# Fitting an antibody to an acidic edge of a Shewanella DUF406 protein

This site on a DUF406 family protein from Shewanella poses a mixed chemical problem. An antibody must pair with the backbone of an exposed strand, cover hydrophobic side chains on the strand and a neighbouring helix, and accommodate the acidic residues around them.

Target sequence: MIKQIKQQQGNVSDSCTECGSYVDIGAVVEAEDTILQLSFVGDDALLQAQSMQQVAQERFPDTKADIIDEDSAISLKLDFAFSVEKMIFQLENQL

Starting antibody Fv: VH: EVQLVESGGGLVQPGGSLRLSCAASGFSIREHFIHWVRQAPGKGLEWVASIFTLEGTISYADSVKGRFTISADTSKNTAYLQMNSLRAEDTAVYYCARGRFSILVDEGRLYLWLAYWGQGTLVTVSS VL: DIQMTQSPSSLSASVGDRVTITCRASQSIGDNLAWYQQKPGKAPKLLIYSASTLQSGVPSRFSGSRSGTDFTLTISSLQPEDFATYYCQQNDGYTITFGQGTKVEIK

Predicted complex (target, then binder):
């Protein structure tokens, strides 16, 4: 049902910017970390949000999406079925 | 700051025509819903029409379909309500408003609410 | 085709009273309800959207809630500036519907 990534390949705990060990390669992804919230501003912000929503749902069809007019921005909330899908989506779309 | 200013109201005879304007500032009307809502003297609020130019959406209340036309000129940042074949029951203060929305994509639901309002323009239809 | 029944149509209250206004939808609308305040001679002002989300700049004495198809606007301690008419609102697709209004008057 819910799939967790149990294998740790690297470290994500190091917040020291100069230590060089905060690289996220192979990082453990929390099972409940399934929400990605994106903000779009400027001309055609709604079209950009809809385009990203379509990319996410074509890639991961069980993903839920809400598009919200936040007054000065358009917010896209993506709720992935699994936390690993959120991670893959972010990597593939440079987010 | 977001502002909306209605104009073009006045006294008109039944069967006549009138064009209302909604001049917007502080945002692009192309990128937002613009709604017209009217209020007859001593009565409640009644939605009339909406436009969302970016999406190409235009909608009307049944009471005004075929008589009223909503439009927008994005170069002037102004929305319009052309009112034809006016009747006494069209007498009201007409407000324009900028709407906000939420789209629940998977449920196919659209939530609309009217976050910013103009101060209104009075239309009186009387002999 | 969704009807909104707002109650009461009017009420009298004193400063400091807790005031409750109800809006009932004829069918399920989820959280798709907004509340507006209108003072005489003024445009309506948005108070609450999505049933319970307070609009920026609105005092925290205003709150909204939902139970099924029943929606409630509550003013926890009525202030002199709160004497006004209140409207609920929903939409079905692009069609927008307001409740008939509740006038809150000085007792």
């Amino acid at each position: 049902m819910i799939k967790q990534i149990k294998q740790q390949q690297g470290n994500v705990s190091d917040s020291c910017t100069e230590c060089g060990s905060y690289v996220d390669i192979g990082a453990v992804v929390e099972a409940e970390d399934t929400i990605l919230q994106l903000s779009f501003v400027g001309d055609d912000a709604l079209l950009q949000a809809q385009s990203m929503q379509q990319v996410a749902q074509e890639r991961f069809p069980d993903t839920k999406a809400d598009i919200i007019d936040e007054d000065s921005a358009i917010s896209l909330k993506l709720d992935f079925a699994f936390s690993v899908e959120k991670m893959i989506f972010q990597l593939e779309n440079q987010l | 700051e977001v502002q909306l200013v209605e104009s073009g109201g006045g006294l008109v005879q039944p069967g006549g025509s009138l064009r209302l304007s909604c001049a917007a500032s502080g945002f692009s009307i192309r990128e937002h819903f613009i709604h017209w809502v009217r209020q007859a003297p001593g009565k409640g609020l009644e939605w009339v029409a909406s436009i969302f130019t970016l999406e190409g959406t235009i909608s009307y209340a049944d009471s005004v379909k075929g008589r009223f036309t909503i439009s927008a000129d994005t170069s002037k940042n102004t929305a319009y309500l052309q009112m034809n074949s006016l009747r006494a029951e069209d007498t009201a203060v007409y407000y324009c408003a900028r709407g906000r929305f939420s789209i629940l994509v998977d449920e196919g639901r659209l939530y609309l609410w009217l976050a910013y309002w103009g101060q209104g323009t009075l239309v009186t239809v009387s002999s | 085709d969704i009807q909104m029944t707002q109650s009461p149509s009017s009420l009298s209250a004193s400063v400091g009273d807790r005031v409750t206004i109800t809006c009932r939808a004829s069918q399920s609308i989820g959280d798709n309800l907004a509340w507006y305040q209108q003072k005489p001679g003024k445009a309506p002002k948005l108070l609450i959207y999505s049933a319970s989300t307070l609009q920026s700049g609105v005092p925290s004495r205003f709150s909204g809630s939902r139970s099924g198809t029943d929606f409630t606007l509550t003013i926890s301690s009525l202030q002199p500036e709160d004497f006004a008419t209140y409207y609920c609102q929903q939409n079905d697709g692009y069609t927008i519907t307001f409740g008939q209004g509740t006038k809150v008057e000085i007792k």

Nothing here is measured in the laboratory; structures and outcomes alike are computed predictions. Numbering is sequential along each chain.

Initially, heavy-chain F101, I103 and V105 in CDR-H3 form backbone hydrogen bonds with target D69, I67 and A65. Heavy-chain F52, L54 and F101 cover target L46, while heavy-chain R98 makes a salt bridge with target D71. Each design is built on, and compared with, the best so far, called the template.

## E31I/D106N

The heavy-chain E31I/D106N variant is predicted to be a much weaker binder than the template. In the template, CDR-H1 residue E31 lies near target D43 and D44, and CDR-H3 residue D106 hydrogen-bonds to target Q57. Both mutations remove negative charge, but no reliable pose emerges to explain the loss.

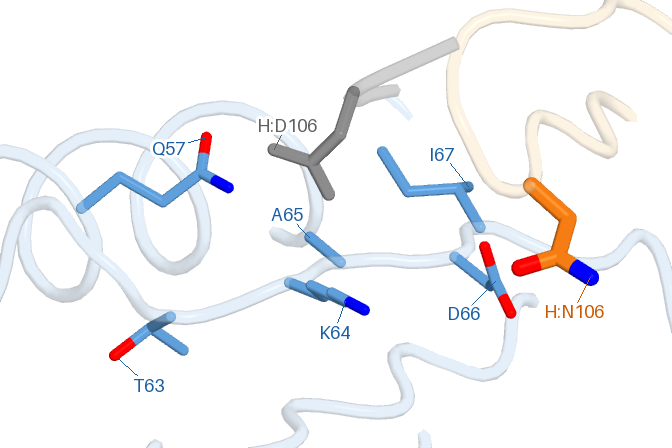
Heavy-chain D106N is overlaid on the template's pose near target Q57 and T63–I67, with the old side chain gray, the new one orange and target residues blue. Here and below, any dashes link polar atoms that lie close in one sampled model; a bond that most other predictions lack is treated as absent in the text.

## F52Y/D106N

Heavy-chain F52Y/D106N is predicted to enhance affinity. In CDR-H2, tyrosine preserves the aromatic packing against target L46. N106 keeps aspartate's contacts with target Q57, K64 and A65 and adds a hydrogen bond to the T63 backbone, plausibly because its amide can donate as well as accept. Either mutation could contribute, and both enter the template.

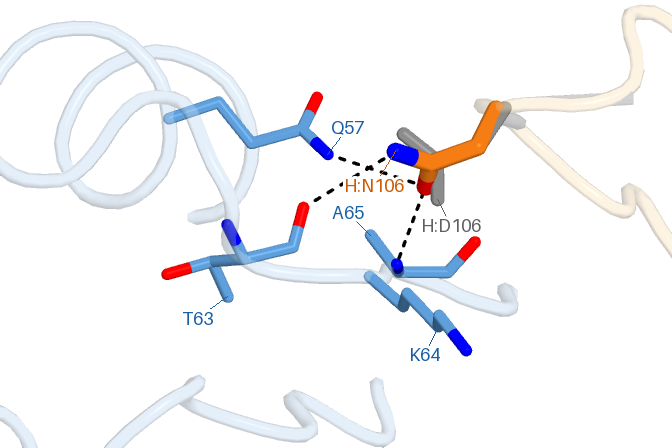
Heavy-chain D106N is shown with target Q57 and T63–A65.

## F101W/V105D

Heavy-chain F101W/V105D may make binding far less potent. The original F101 packs against target L46 and D69, and V105 against Q53, A65 and I67. No dependable pose remains; a larger ring and a charge in a snug hydrophobic position are both possible causes.

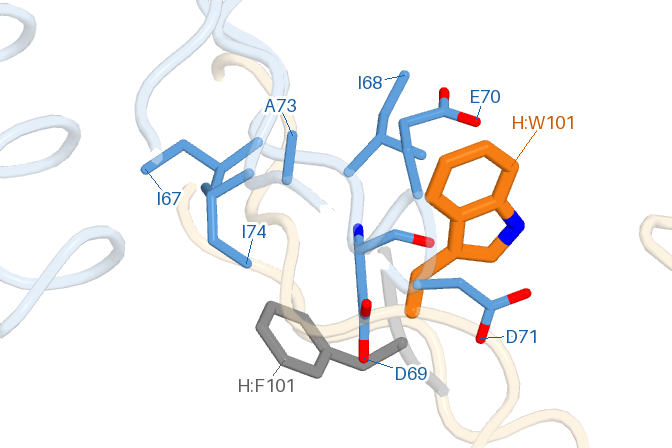
Heavy-chain F101W is overlaid on the template's pose near target I67–D71 and I74.

## S28N/L104E

For binding, heavy-chain S28N/L104E is predicted to be beneficial. N28 in CDR-H1 brushes target D43, where serine made no stable contact. E104 replaces a loosely contacting leucine and puts negative charge near target D66, so these contacts hardly explain the gain. Elsewhere, heavy-chain E31 gains a hydrogen bond to the target D44 backbone, despite their like charges, and heavy-chain L54 reaches target L47. Both mutations are carried forward.

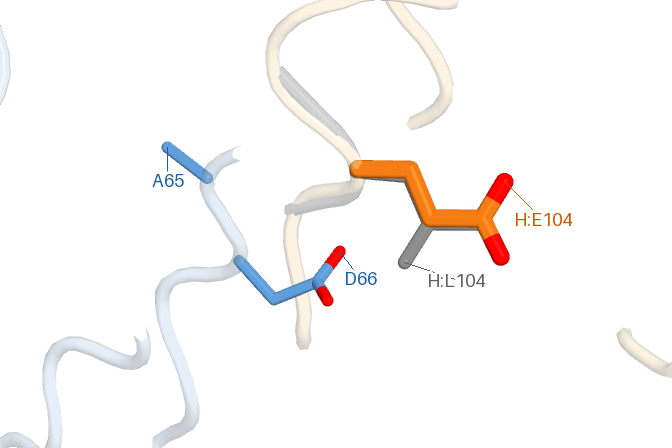
Heavy-chain L104E is shown with target A65 and D66.

## Y52W/G99D

The heavy-chain Y52W/G99D variant is expected to bind much more weakly, and its pose is uncertain. Tryptophan may crowd target L46, or aspartate may be repelled by target D69, which the CDR-H3 glycine only grazes.

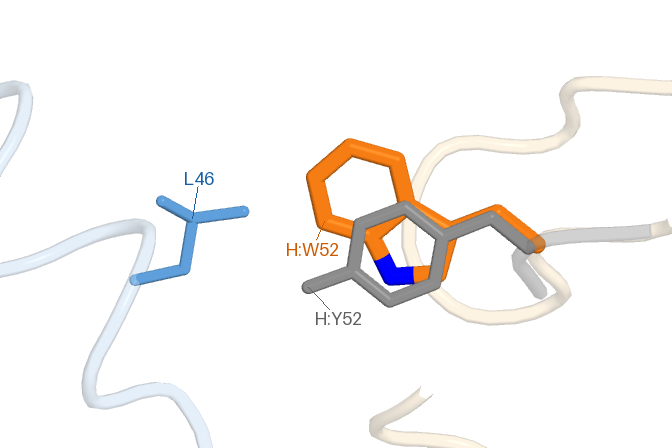
Heavy-chain Y52W is overlaid on the template's pose beside target L46.

## R30K/Y52F

Heavy-chain R30K/Y52F is predicted to reduce affinity. Phenylalanine still covers target L46, but lysine in CDR-H1 loses arginine's salt bridge with target D44. Heavy-chain E31 also loses its hydrogen bond, and heavy-chain I103 its packing against target I67. The cost cannot be assigned to one mutation.

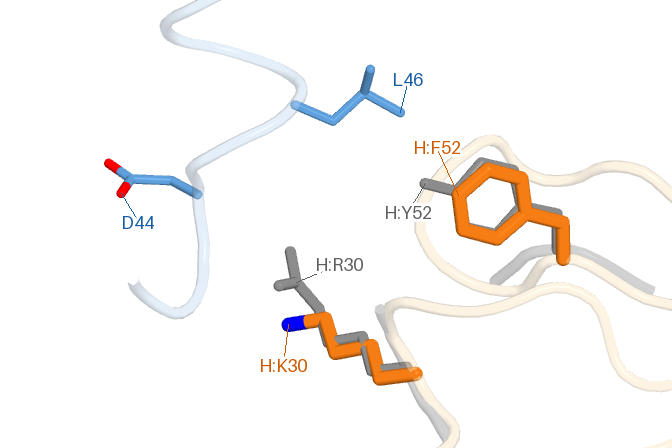
Heavy-chain Y52F and R30K are shown with target D44 and L46.

## E31I/S102I

Heavy-chain E31I/S102I may render binding more potent. I31 still packs against target D43 and gives up a hydrogen bond, but probably relieves repulsion from D43 and D44. In CDR-H3, I102 offers target I68 a more hydrophobic partner than serine. The gain comes despite losing the salt bridge from heavy-chain R30, and both mutations join the template. E31I and D106N now coexist, so their earlier poor result seems to depend on context.

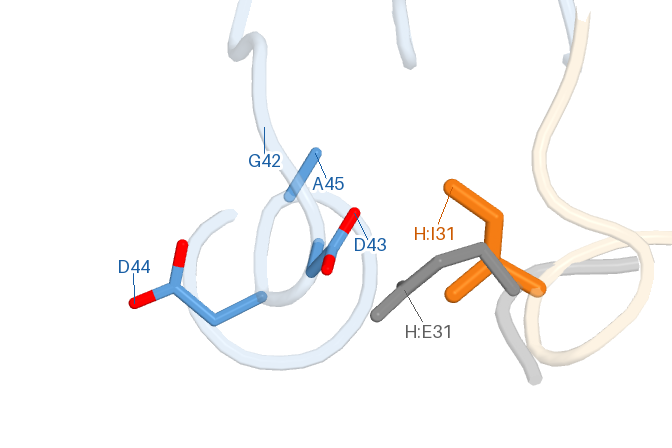
Heavy-chain E31I is shown with target G42–A45.

## Y52L/N106Q

Heavy-chain Y52L/N106Q is predicted to be strongly detrimental. Leucine scarcely reaches target L46. Glutamine keeps the hydrogen bond to target Q57 but loses the T63, K64 and A65 contacts, suggesting that its extra methylene misplaces the amide.

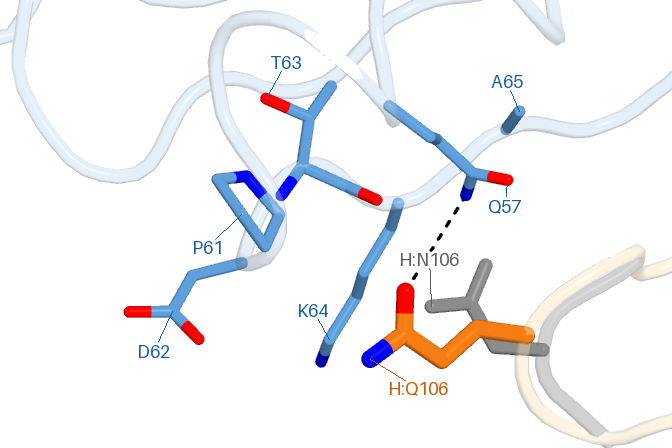
Heavy-chain N106Q is shown with target Q57 and P61–A65.

## I31R/V105Y

The heavy-chain I31R/V105Y variant is modelled as a much weaker binder, although R31 forms a salt bridge with target D43. Y105 keeps its backbone bond to target A65 but packs against K64 in place of Q53 and I67, as though too large for valine's niche. Heavy-chain L54 leaves target L46, and heavy-chain N106 releases target Q57 and T63.

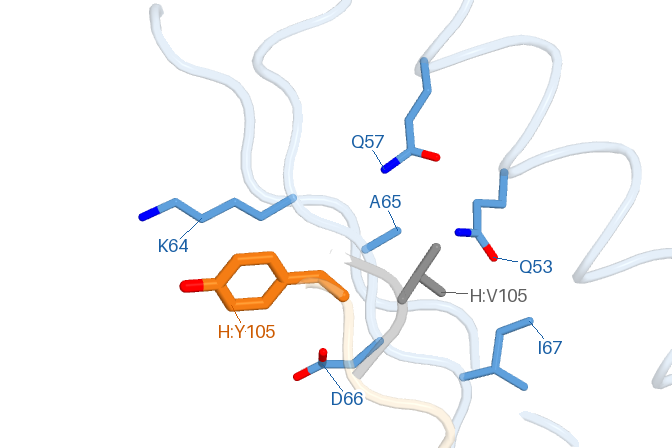
Heavy-chain V105Y is shown with target Q53, Q57 and K64–I67.

## Y52A/N106Q

Heavy-chain Y52A/N106Q is predicted to reduce affinity sharply. Alanine loses contact with target L46, and glutamine merely skims target D62–A65, without asparagine's hydrogen bonds. Because N106Q accompanies both Y52L and Y52A, the cost of removing the ring remains unresolved.

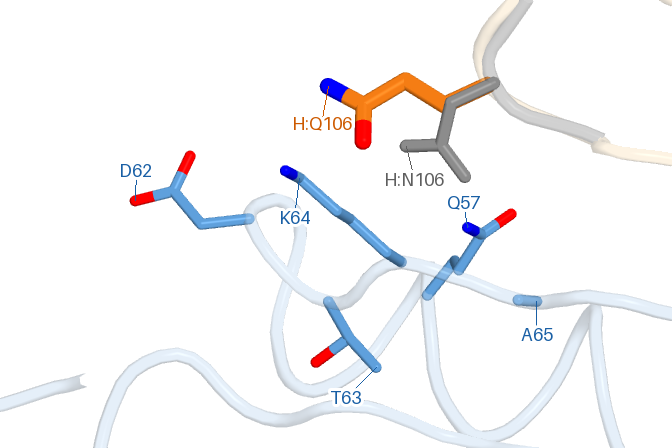
Heavy-chain N106Q is shown with target Q57 and D62–A65.

## R100K/I102Y

Heavy-chain R100K/I102Y may leave binding about equally potent. In CDR-H3, lysine retains the salt bridge with target D71 but loses arginine's bridge to E70 and hydrogen bond to the D69 backbone. Y102 still packs against target I68 and adds a hydrogen bond to D66, perhaps compensating. The template is unchanged.

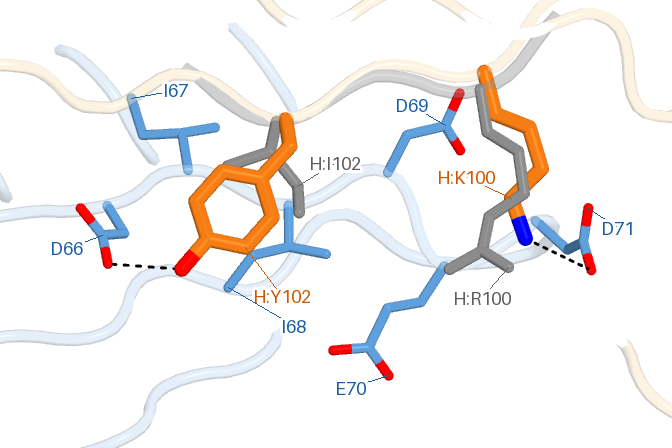
Heavy-chain R100K and I102Y are shown with target D66–D71.

## R100K/F101N

Heavy-chain R100K/F101N is predicted to be highly detrimental and yields no trustworthy pose. Since R100K is tolerated alongside I102Y, suspicion falls on F101N, whose small polar amide would poorly replace a ring against target L46.

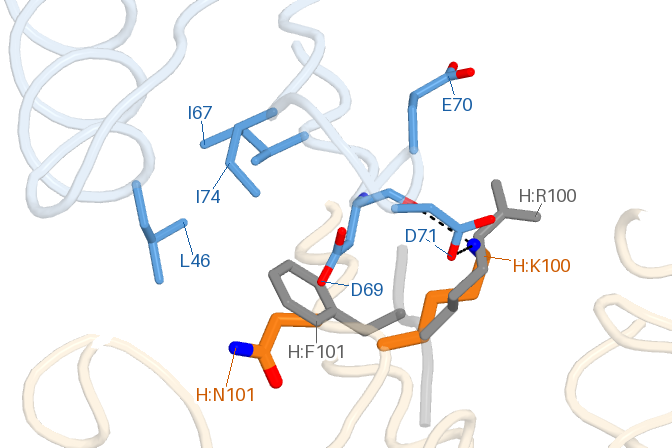
Heavy-chain F101N and R100K are shown with target L46, I67, D69–D71 and I74.

## H32K/N106D

The heavy-chain H32K/N106D variant is predicted to bind about as well as the template. Histidine in CDR-H1 makes only glancing contacts, whereas lysine forms a salt bridge with target D69 and hydrogen bonds to the E70 and D71 backbone. Aspartate gives up the bond to target T63. These changes may cancel, and neither is kept.

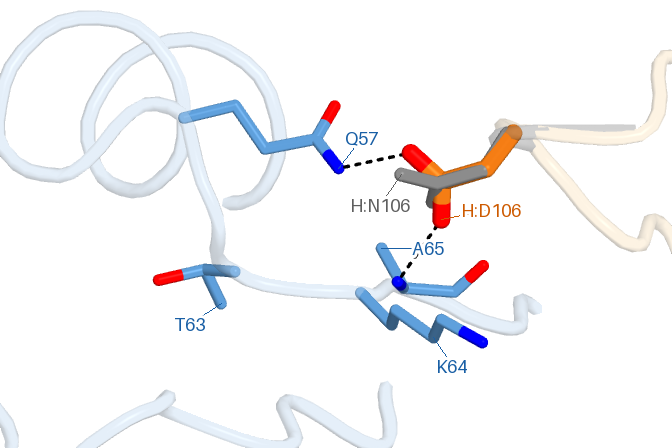
Heavy-chain N106D is shown with target Q57 and T63–A65.

## G99R/I103V

Heavy-chain G99R/I103V is predicted to reduce affinity greatly. The pose shifts: V103 lacks isoleucine's packing and backbone bond with target I67, and heavy-chain Y52, L54 and F101 all leave target L46. R99 grazes target D44 rather than D69. As with G99D, replacing glycine may disturb the loop, although neither design isolates that effect.

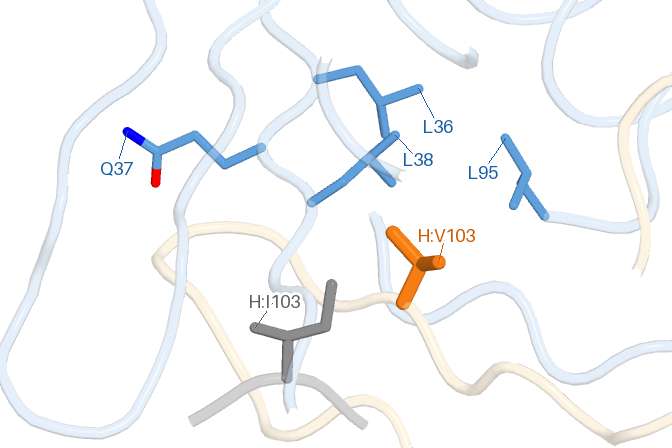
Heavy-chain I103V is shown near target L36–L38 and L95, with the template overlaid on the new pose.

## R100E/F101W

Heavy-chain R100E/F101W may render binding far less potent, and no reliable pose is found. Glutamate would face repulsion where arginine pairs with target E70 and D71, while tryptophan may fit poorly between target L46 and D69.

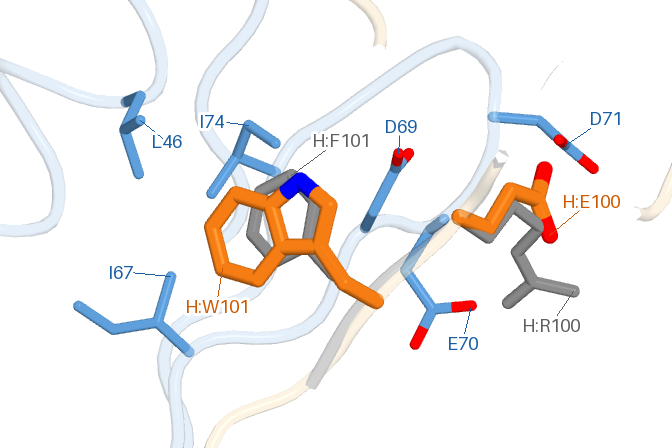
Heavy-chain F101W and R100E are overlaid on the template's pose near target L46 and D69–D71.

## I102R/E104I

For binding, heavy-chain I102R/E104I is predicted to be roughly neutral. R102 maintains packing against target I68 and adds a salt bridge with D66, while I104 removes a like charge near D66 and makes little contact. Why this apparently better charge match brings no gain is unclear. The template stands.

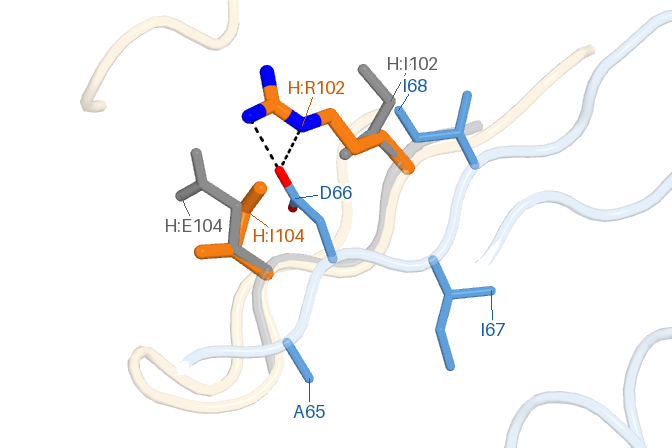
Heavy-chain I102R and E104I are shown with target A65–I68.

## E55F/V105W

The heavy-chain E55F/V105W variant is expected to be a much weaker binder. F55 in CDR-H2 packs against target L46 and L47, improving on glutamate's marginal contact, but heavy-chain L54 loses L46. Like tyrosine, W105 abandons target Q53 and I67 for K64, again suggesting too little room for a ring.

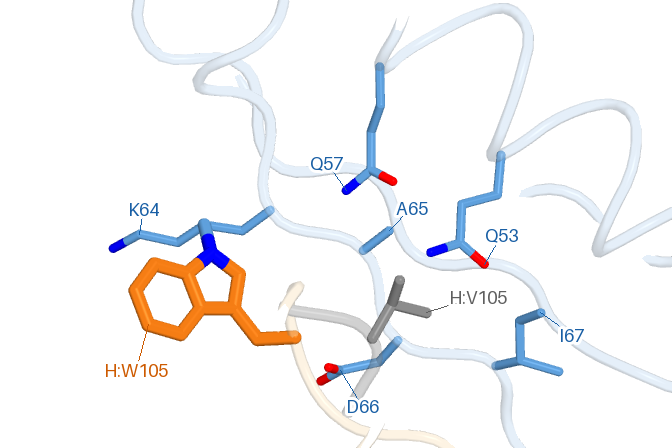
Heavy-chain V105W is shown with target Q53, Q57 and K64–I67.

## R30L/F101L

Heavy-chain R30L/F101L is predicted to reduce affinity severely, leaving the pose unresolved. R30 only brushes target D43 in this template, so the likelier cause is that leucine cannot reproduce the packing of F101 against target L46 and D69.

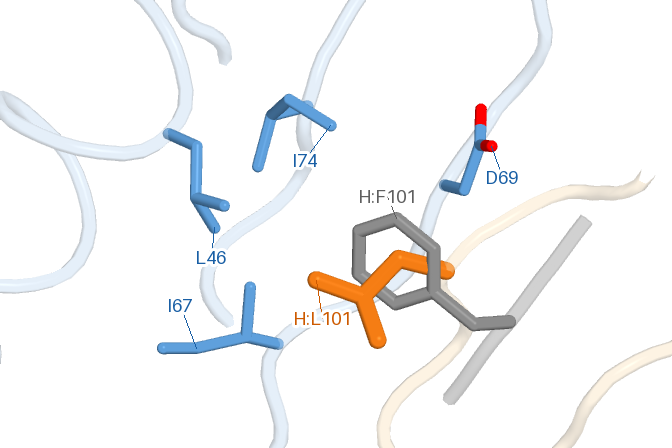
Heavy-chain F101L is overlaid on the template's pose near target L46, I67, D69 and I74.

## What the predictions favor

The best design carries heavy-chain S28N/E31I/F52Y/S102I/L104E/D106N. It is predicted to bind far better than the starting antibody, with a confidently modelled interface.

Final sequence: VH: EVQLVESGGGLVQPGGSLRLSCAASGFNIRIHFIHWVRQAPGKGLEWVASIYTLEGTISYADSVKGRFTISADTSKNTAYLQMNSLRAEDTAVYYCARGRFIIEVNEGRLYLWLAYWGQGTLVTVSS VL: DIQMTQSPSSLSASVGDRVTITCRASQSIGDNLAWYQQKPGKAPKLLIYSASTLQSGVPSRFSGSRSGTDFTLTISSLQPEDFATYYCQQNDGYTITFGQGTKVEIK

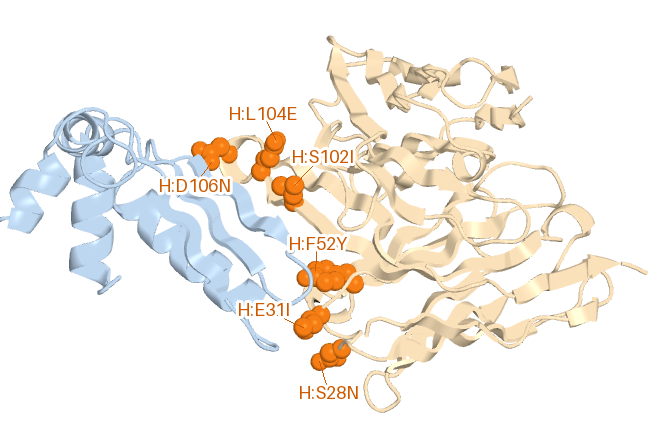
The final complex is shown with the target pale blue, the antibody pale orange and mutated side chains as orange spheres.

Although every comparison involves paired mutations, the predictions favor a CDR-H3 that pairs with the backbone of target A65, I67 and D69, using heavy-chain F101, I103 and a compact, hydrophobic V105. They favor covering target L46 with heavy-chain Y52, L54 and F101, and meeting target E70 and D71 with positive charge at heavy-chain 98 and 100. Heavy-chain 106 suits a short hydrogen-bonding side chain near target Q57, and 31 can be uncharged beside target D43. Heavy-chain 102 accepts varied side chains that pack against target I68.

The heavy-chain changes to avoid, on this evidence, are replacing G99 or F101, putting bulk or charge at 105, lengthening 106, reversing the charge at 100, and shrinking or enlarging the aromatic side chain at 52. Extra salt bridges do not reliably improve predicted binding, so preserving strand pairing and hydrophobic fit comes first.